Changes to an antibody Fv designed against the oxidoreductase YwqN

The target was the NAD(P)H-dependent FMN-containing oxidoreductase YwqN from Bacteroidota, or possibly one domain of it: MSNSVIIVGSSRKNGNTARIAETIAKQYKMDVIDLSDYQFSYYDYENKNKTDDFLPLMKQIIKKYDTLLFATPIYWYNMSGIMKVFFDRFSDLIRIEKDLGRQLRQKKMAVISNSHDLEKDLDYNFYIPFQKSAAYLGIQYLGNKHINADDPKELNDIELAFL

The starting Fv, numbered sequentially along each chain, was: VH: EVKLLESGGGLVKPGGSLKLSCTASGIDLYMAAASWVRQIPEKRLEWVASIRITGAIHYPDSVAGRFTISRDNVRNILYLQMSSLRSEDTALYYCARTRKLKYWGQGTLVTVSS VL: DIVMTQAAFSNPVTLGTSASISCRSTKSVDIDDPDDDLYWYLQKPGQSPQLLIYQISNRASGVPNRFSSSGSGTDFTLRISRVEAEDVGVYYCAQRDNNPYTFGGGTKLEIK

Backbone model:
Amino acid sequence: MSNSVIIVGSSRKNGNTARIAETIAKQYKMDVIDLSDYQFSYYDYENKNKTDDFLPLMKQIIKKYDTLLFATPIYWYNMSGIMKVFFDRFSDLIRIEKDLGRQLRQKKMAVISNSHDLEKDLDYNFYIPFQKSAAYLGIQYLGNKHINADDPKELNDIELAFL
Amino acid sequence: EVKLLESGGGLVKPGGSLKLSCTASGIDLYMAAASWVRQIPEKRLEWVASIRITGAIHYPDSVAGRFTISRDNVRNILYLQMSSLRSEDTALYYCARTRKLKYWGQGTLVTVSS
Amino acid sequence: DIVMTQAAFSNPVTLGTSASISCRSTKSVDIDDPDDDLYWYLQKPGQSPQLLIYQISNRASGVPNRFSSSGSGTDFTLRISRVEAEDVGVYYCAQRDNNPYTFGGGTKLEIK
């Protein structure tokens, strides 16, 4: 997948999500962007942080890739804090960088989640915020995959049916 | 594979200048932070310059005003222009990529000696 | 100014046993601050440094699970269970406080 990227929002306590993302990237020949390599803060209603890393990073993502895989652990039934901040900052693309934000239309996205839980035991509502965000931004939602990072069999050959 | 290759090191007298280059493949220079880190022989590592994806540049006080980091995004080359060199700048200079310094080159040796 | 302190040598260890390497910082690492981070690197003989740990306890890709790291505030420990011959080298801790990085002096791991 030459025009695909995995955007990693890892917990600062463990790197299971990053390891899963590297495995998928090797199998599917995707690029990896780890959000922990960037400096961006909470959404600011007065846009006082518009010169941090968020907008330059999004500009490059939008320019280079047509398919965005969001990789996040599940914590308290939700995405990681850094992934949540990243998604909240999409408000910059609606309010101040509107032309850049419109370029997200016709892009594709998917979600890769991981936890200690088996996929059959997940609350599927976890994915609804991603699905609603995609619909609002005009992004095609391809699907989701959950990985139990404790099971070596799940780490050796990761099938992404939505690709 | 990400590969980084430093060049431009050599012997220079105190007060002299030298320009280091780092070529990269497998990673685009503008997609992540890039840094120069030096290692004094048999001693510790010392960070000497970084440039962020925004273009923002940072130096420690020990080299500020003497060293300049720059990049050529088209050629995928990171540079370190060093001037007013001192004997304490003698080190093996590494190019490193991402903010967590995930990728390192092999280093290029700078020797500042009378 | 931040100082990262490590002992220059570990206690020599027997292959297959555990080793611990300590690091102390003069400035606290706040795990919840995205501008603040703690790293561990290994430099094997004749090689460039390689990233082992970031964000205090996250193993980098390809790093065996026998490496672990813990700590908070100003005190951090890298632990290597079942030490192998290829673990020989110098271990550096480093703190990034916003933009500058500060490295410890390195701890050489020795095998008996």
């Amino acid at each position: 997948m030459s025009n695909s990227v995995i955007i990693v929002g890892s917990s600062r306590k463990n790197g299971n999500t990053a390891r899963i993302a590297e495995t998928i990237a090797k199998q599917y020949k995707m690029d990896v962007i780890d959000l922990s390599d960037y400096q961006f803060s909470y959404y600011d209603y007065e846009n006082k942080n518009k010169t941090d890393d968020f907008l330059p990073l999004m500009k490059q993502i939008i320019k280079k890739y047509d398919t965005l895989l969001f990789a996040t652990p599940i914590y308290w039934y939700n995405m990681s804090g850094i992934m949540k901040v990243f998604f909240d900052r999409f408000s910059d693309l609606i309010r101040i960088e509107k032309d850049l934000g419109r370029q997200l239309r016709q892009k594709k996205m998917a979600v890769i989640s991981n936890s200690h839980d088996l996929e059959k035991d997940l609350d599927y509502n976890f994915y609804i915020p991603f699905q609603k965000s995609a619909a609002y931004l005009g992004i095609q939602y391809l699907g989701n995959k959950h990985i139990n990072a404790d099971d070596p069999k799940e780490l050796n050959d990761i099938e992404l049916a939505f690709l | 594979e990400v590969k980084l290759l430093e060049s431009g090191g050599g012997l220079v007298k105190p007060g002299g200048s030298l320009k280091l280059s780092c070529t990269a493949s497998g990673i685009d220079l503008y997609m992540a932070a890039a840094s120069w880190v030096r290692q004094i022989p048999e001693k510790r590592l010392e960070w000497v310059a970084s440039i962020r994806i925004t273009g923002a540049i940072h130096y420690p006080d020990s080299v500020a005003g003497r060293f300049t980091i720059s990049r050529d995004n088209v050629r995928n080359i990171l540079y370190l222009q060093m001037s007013s060199l001192r004997s304490e700048d003698t080190a093996l200079y590494y190019c490193a990529r991402t903010r967590k310094l995930k990728y390192w080159g092999q280093g290029t040796l700078v020797t500042v000696s009378s | 100014d931040i100082v990262m302190t490590q002992a220059a040598f570990s206690n020599p260890v027997t292959l297959g046993t555990s080793a611990s390497i300590s690091c102390r910082s003069t400035k606290s690492v706040d795990i919840d601050d995205p501008d603040d981070d703690l790293y561990w690197y290994l430099q094997k003989p004749g090689q460039s440094p390689q990233l082992l740990i970031y964000q205090i306890s996250n193993r980098a890709s390809g790093v065996p699970n026998r490496f672990s790291s813990s700590g908070s505030g100003t005190d951090f420990t890298l632990r290597i269970s079942r030490v192998e011959a290829e673990d020989v080298g110098v271990y550096y801790c480093a703190q990034r406080d916003n933009n500058p990085y500060t490295f410890g002096g390195g701890t050489k791991l020795e095998i008996k």

All structures and binding effects described here were computed rather than measured.

The first variant combined H:I53V, L:D36N and L:S57N (H: and L: mark the heavy and light chains; target residues have no prefix) and was predicted to be very harmful. In the parent sequence, H:I53 in CDR-H2 nestled against Y38, D53, P56 and L57, L:D36 in CDR-L1 made a backbone hydrogen bond with R12, and L:S57 in CDR-L2 grazed K13. The variant could not be placed reliably on the target. A smaller side chain at H:53 or the missing charge near R12 may have been responsible.

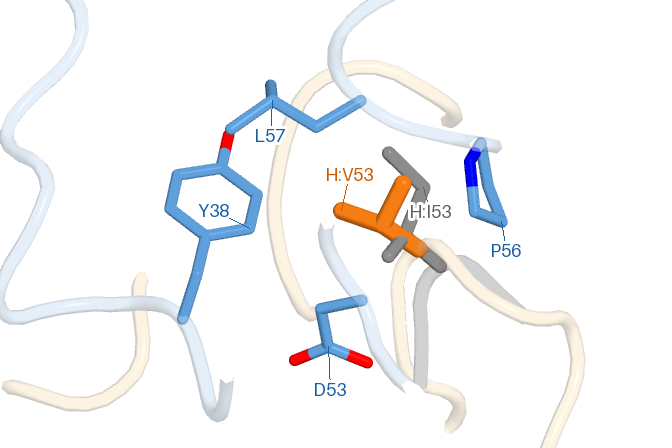
H:I53V is shown with the old side chain in gray, the new one in orange, and target residues Y38, D53, P56 and L57 in blue. Throughout, dashed lines are the polar contacts of just the one model drawn; the discussion ignores those that don't recur across predictions.

H:D28M, H:R52A and L:N58D together gave a large predicted loss, with no dependable model of the complex. H:D28 in CDR-H1 had formed a salt bridge with K64, while H:R52 in CDR-H2 had paired with D53 and hydrogen-bonded to Q39. Methionine and alanine can do neither job. L:N58 in CDR-L2 had bonded to the N14 backbone, and aspartate lacks its amide hydrogen-bond donor.

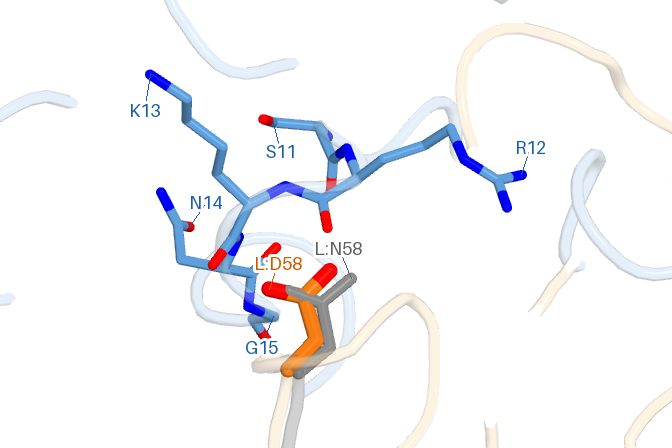
L:N58D is overlaid on the parent's pose beside target residues S11 through G15.

Combining H:M31I, L:N58L and L:P100S was predicted to be helpful, and this variant became the parent sequence. In CDR-H1, the new H:I31 kept the backbone hydrogen bond with Y38 and the contact with Q60, but touched I33 instead of K64. L:L58 traded the hydrogen bond to N14 for close contact along the loop from R12 to G15. Neither proline nor serine at L:100, in CDR-L3, engaged the target consistently. The broader loop contact may have helped, but no single change could be credited.

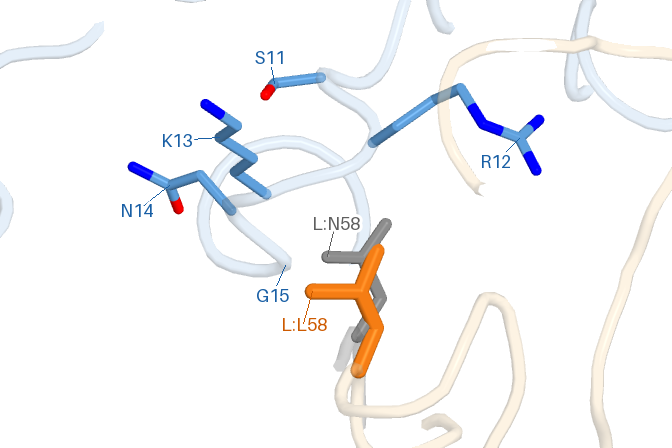
L:N58L is shown with target residues S11 through G15.

A variant carrying H:R52N, H:I53R and L:I31F was predicted to be strongly harmful, and its position on the target was uncertain. Asparagine could not replace the charge pairing of H:R52 with D53, and arginine brought a long, charged side chain to the largely nonpolar patch held by H:I53. Phenylalanine added bulk where L:I31, in CDR-L1, had made a backbone hydrogen bond with R12.

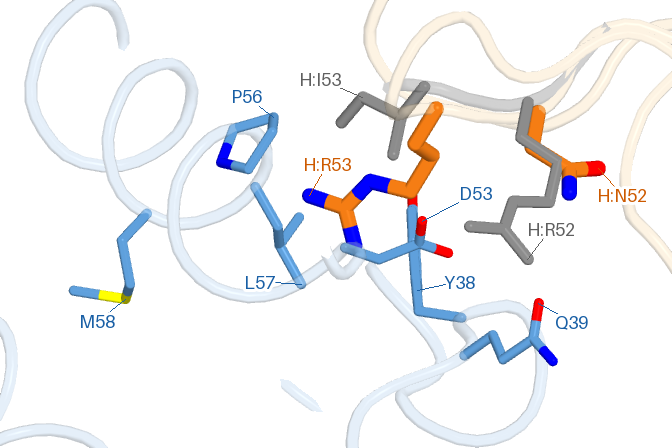
H:I53R and H:R52N are overlaid on the parent's pose near Y38, Q39, D53, P56 and L57.

H:I53P, L:I31V and L:D35L also brought a large predicted loss and yielded no trustworthy complex. Proline restricts the backbone and may have distorted the loop presenting H:53 to Y38, P56 and L57. The light-chain changes shortened L:I31 beside R12 and removed the charge of L:D35, a CDR-L1 residue that had only brushed Q39 in this parent.

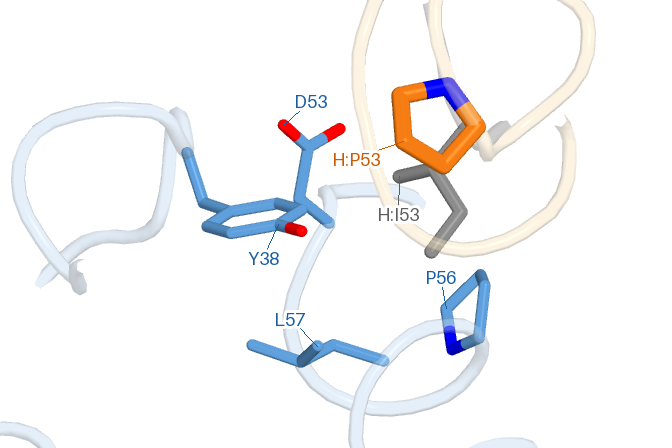
H:I53P is superimposed on the parent's pose with Y38, D53, P56 and L57.

The combination of H:I31K, H:T54N and L:D35F was predicted to be very harmful. H:I31 had rested against I33 and Q60, H:T54 in CDR-H2 against D52 and D53, and L:D35 lightly against Q39. No reliable arrangement emerged for the variant. Lysine beside nonpolar I33 and positive K64 was a plausible problem, as was a bulky ring replacing aspartate.

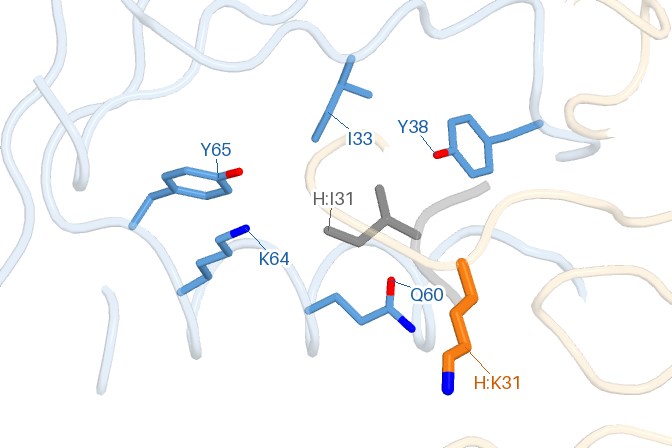
H:I31K is shown with I33, Y38, Q60, K64 and Y65.

H:I31M, H:T54N and L:L58N produced a large predicted gain and were carried into a new parent sequence. Two of these changes restored starting residues. H:M31 reached K64 again while retaining I33, Q60 and the backbone bond with Y38, and L:N58 only skimmed the loop from S11 to G15. H:N54 kept contact with D52 and added a hydrogen bond to the T51 backbone. Elsewhere, H:R99 and L:N99 gained hydrogen bonds to Q39, although L:R96 came near the similarly charged R12. The new backbone bond was a plausible source of the gain, suggesting that H:T54N had not been the problem in the preceding variant.

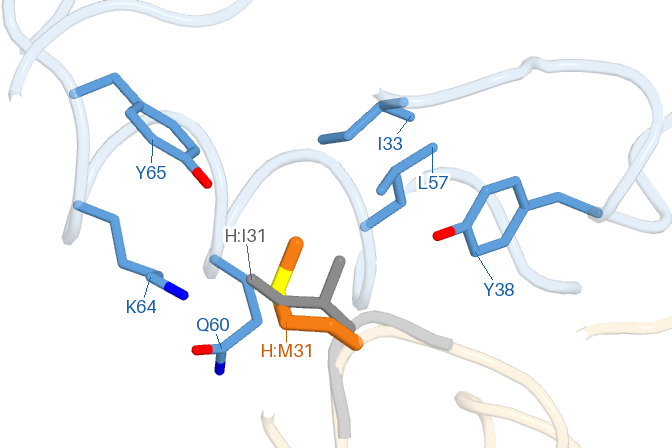
H:I31M is shown among I33, Y38, L57, Q60, K64 and Y65.

Making H:Y30F, H:R52K and L:I31L together led to a large predicted loss, with no well-defined complex. H:Y30 in CDR-H1 had leaned on Q60, H:R52 had engaged Q39 and D53, and L:I31 had contacted R12 and K13. Each change looked conservative, but phenylalanine lacks a hydroxyl, leucine branches differently, and lysine keeps arginine's charge without its broad hydrogen-bonding group. Any of these differences could have mattered.

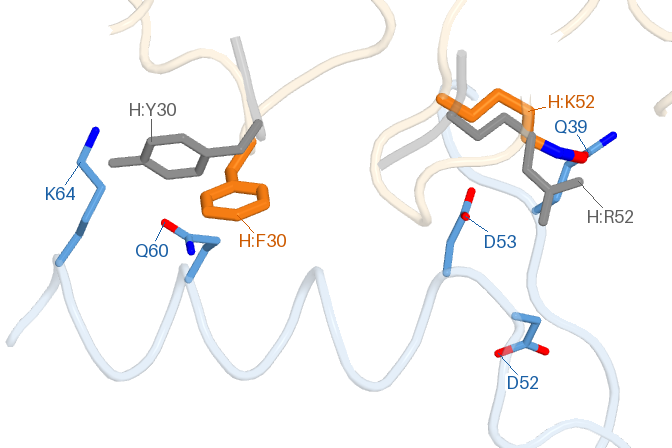
H:R52K and H:Y30F are shown with Q39, D52, D53, Q60 and K64.

H:A32V, H:N54Q and L:S57N were predicted to be strongly harmful as a set. Position H:32 in CDR-H1 grazed Y38 before and after, and L:N57 made a faint new contact with K13. The longer H:Q54 bonded to D53, giving up the T51 backbone and D52. H:R99 lost its hydrogen bond to Q39, and L:I31 and L:D32 lost their hold on K13. New contacts from H:T98 to D37 and H:K100 to S36 apparently did not compensate.

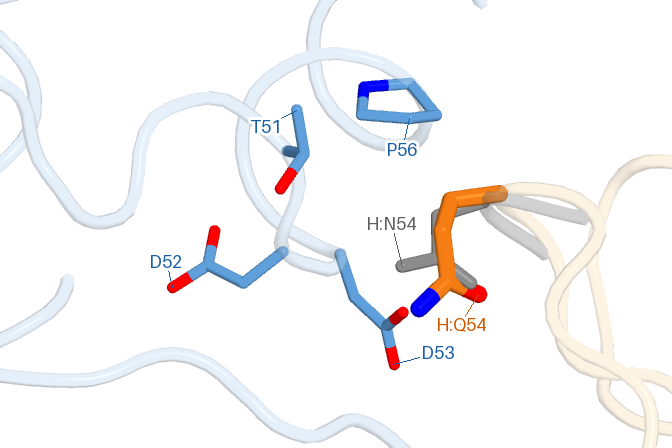
H:N54Q is shown beside T51, D52, D53 and P56.

For H:D28T, H:I53M and H:N54F, the predicted loss was large and the binding arrangement unresolved. Threonine could not maintain the salt bridge with K64, and the phenylalanine side chain could not hydrogen-bond to T51. Methionine kept H:53 nonpolar, but may have fitted Y38, P56 and L57 less well than branched isoleucine.

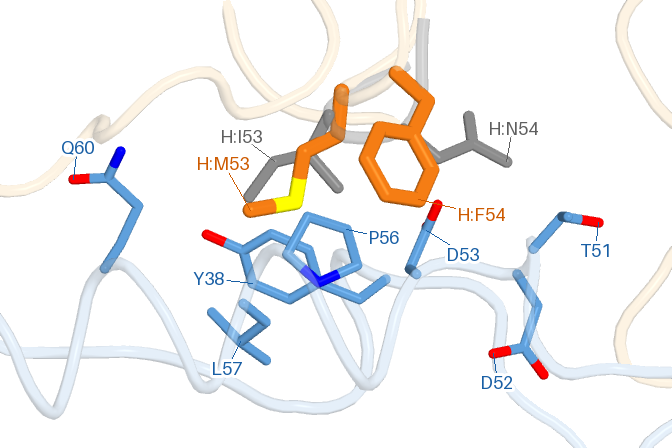
H:I53M and H:N54F are shown with Y38, T51, D52, D53, P56, L57 and Q60.

H:M31I alone was predicted to be harmless, leaving the design about level, and the parent sequence was retained. The backbone bond with Y38 survived, while close contacts with I33, Q60 and K64 dropped away, as did the bond from L:N99 to Q39. Those contacts therefore seemed dispensable, and the choice between methionine and isoleucine probably explained little of either earlier gain.

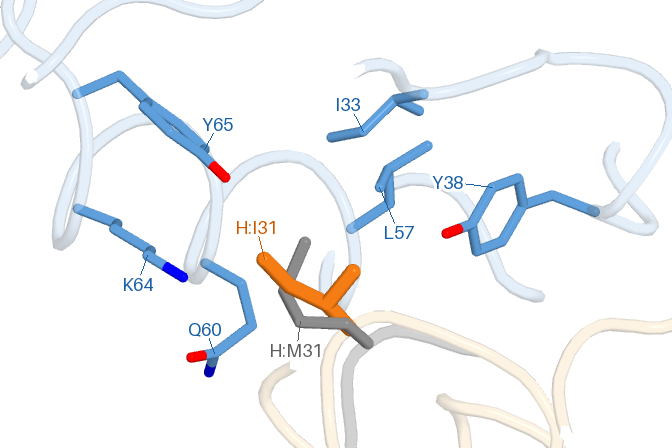
H:M31I is shown among I33, Y38, L57, Q60, K64 and Y65.

The single change L:D37N was predicted to be harmful. This CDR-L1 aspartate had formed a salt bridge with R12, whereas asparagine made no lasting target contact. L:I31 and L:D32 also let go of K13. A new bond from H:K100 to S36 and the separation of L:R96 from R12 did not offset this. Since the two side chains are similar in size, the negative charge was probably what held this loop against the target.

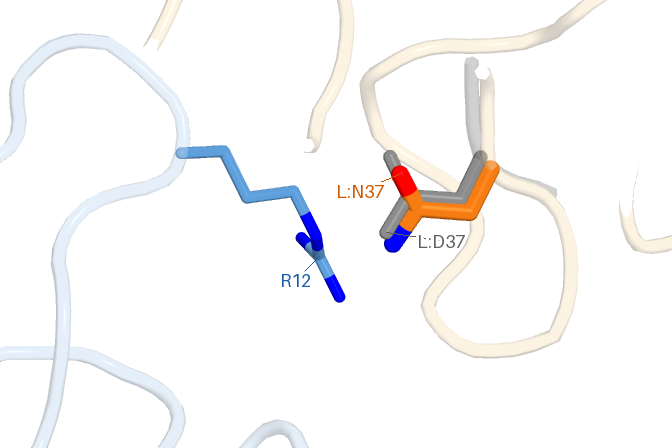
L:D37N is shown beside R12.

H:I53H on its own caused a large predicted loss, and the Fv could no longer be positioned with confidence. A flat, polar ring had replaced the branched hydrocarbon lying against Y38, D53, P56 and L57. This isolated H:53 as a sensitive position and was consistent with the losses in every earlier variant that changed it.

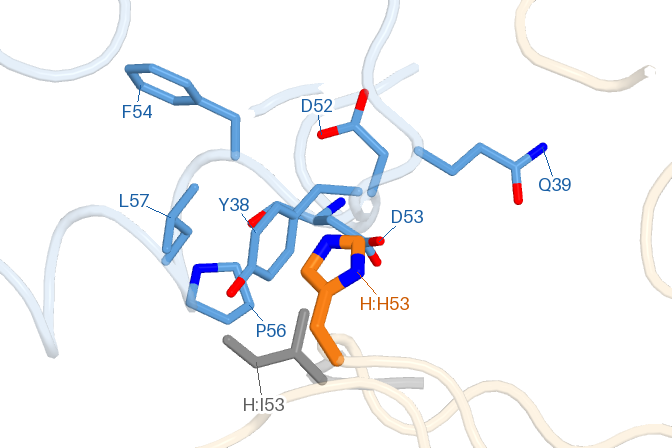
H:I53H is overlaid on the parent's pose with Y38, Q39, D52, D53, F54, P56 and L57.

L:R59I was predicted to be harmless but no real gain, and was not carried forward. The CDR-L2 arginine had sat near the like charge of R19, and isoleucine had no persistent target contact. The bond from L:N99 to Q39 was lost. Any repulsion from R19 was presumably weak, or its relief was offset.

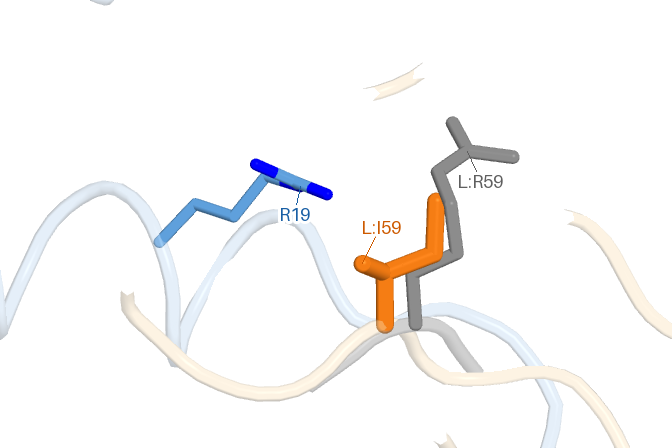
L:R59I is shown beside R19.

H:R99L was predicted to be very harmful. In CDR-H3, the arginine had lain against D37 and Q39 and hydrogen-bonded to Q39, while the leucine variant gave no reliable complex. Leucine lacks the reach, charge and hydrogen-bond donors that probably suited this polar, acidic surface.

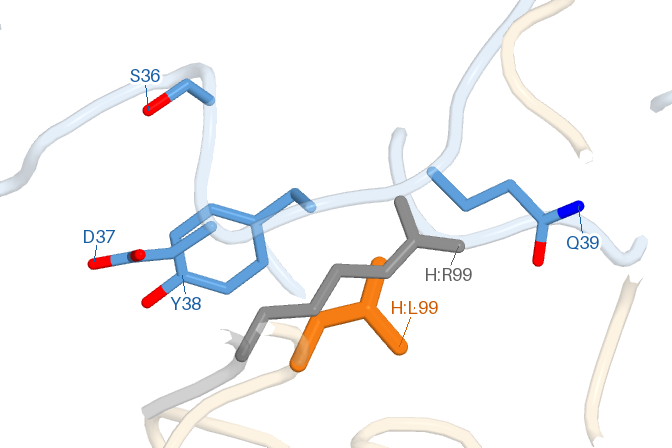
H:R99L is shown with S36, D37, Y38 and Q39.

H:K102E brought a predicted gain and was adopted. The CDR-H3 lysine had formed a salt bridge with E22, whereas the glutamate lost it and sat near the negatively charged D37. Both effects would ordinarily be unfavorable, so the contacts did not explain the result.

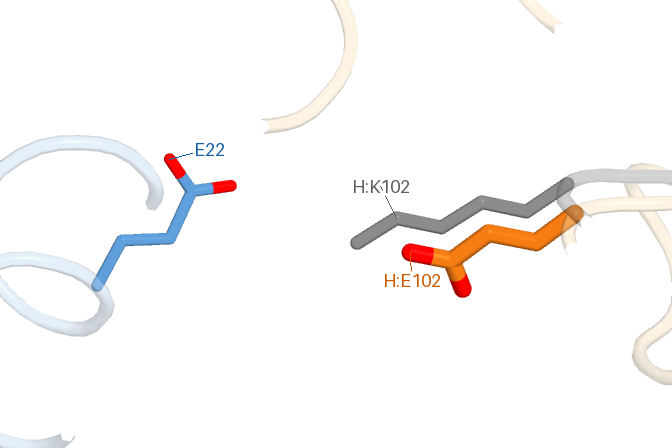
H:K102E is shown with E22.

That variant was the best overall, with a confidently modelled interface and a large predicted gain over the start. It retained H:T54N, H:K102E and L:P100S, and its sequence was: VH: EVKLLESGGGLVKPGGSLKLSCTASGIDLYMAAASWVRQIPEKRLEWVASIRINGAIHYPDSVAGRFTISRDNVRNILYLQMSSLRSEDTALYYCARTRKLEYWGQGTLVTVSS VL: DIVMTQAAFSNPVTLGTSASISCRSTKSVDIDDPDDDLYWYLQKPGQSPQLLIYQISNRASGVPNRFSSSGSGTDFTLRISRVEAEDVGVYYCAQRDNNSYTFGGGTKLEIK

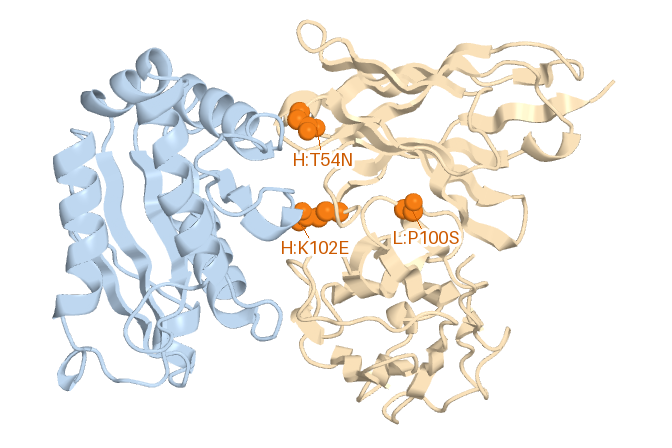
The final complex is shown with the target in pale blue, the binder in pale orange, and side chains that differ from the start as orange spheres.

The predictions most clearly favored a branched, nonpolar isoleucine at H:53 against Y38, P56 and L57, arginine at H:99 beside D37 through Q39, and a negative charge at L:37 facing R12. Glutamate was preferred to lysine at H:102. Evidence from combined changes also supported asparagine at H:54 for the T51 backbone, arginine at H:52 for Q39 and D53, and aspartate at H:28 for K64. The salt bridges from H:K100 to D34 and D37 and from L:D32 to K13 were present in the final model, but neither residue was varied. H:31 accepted methionine or isoleucine, and L:59 arginine or isoleucine. The predictions argued against replacing H:I53, putting a nonpolar residue at H:99 or neutralizing L:D37, and against assuming that every salt bridge was worth keeping.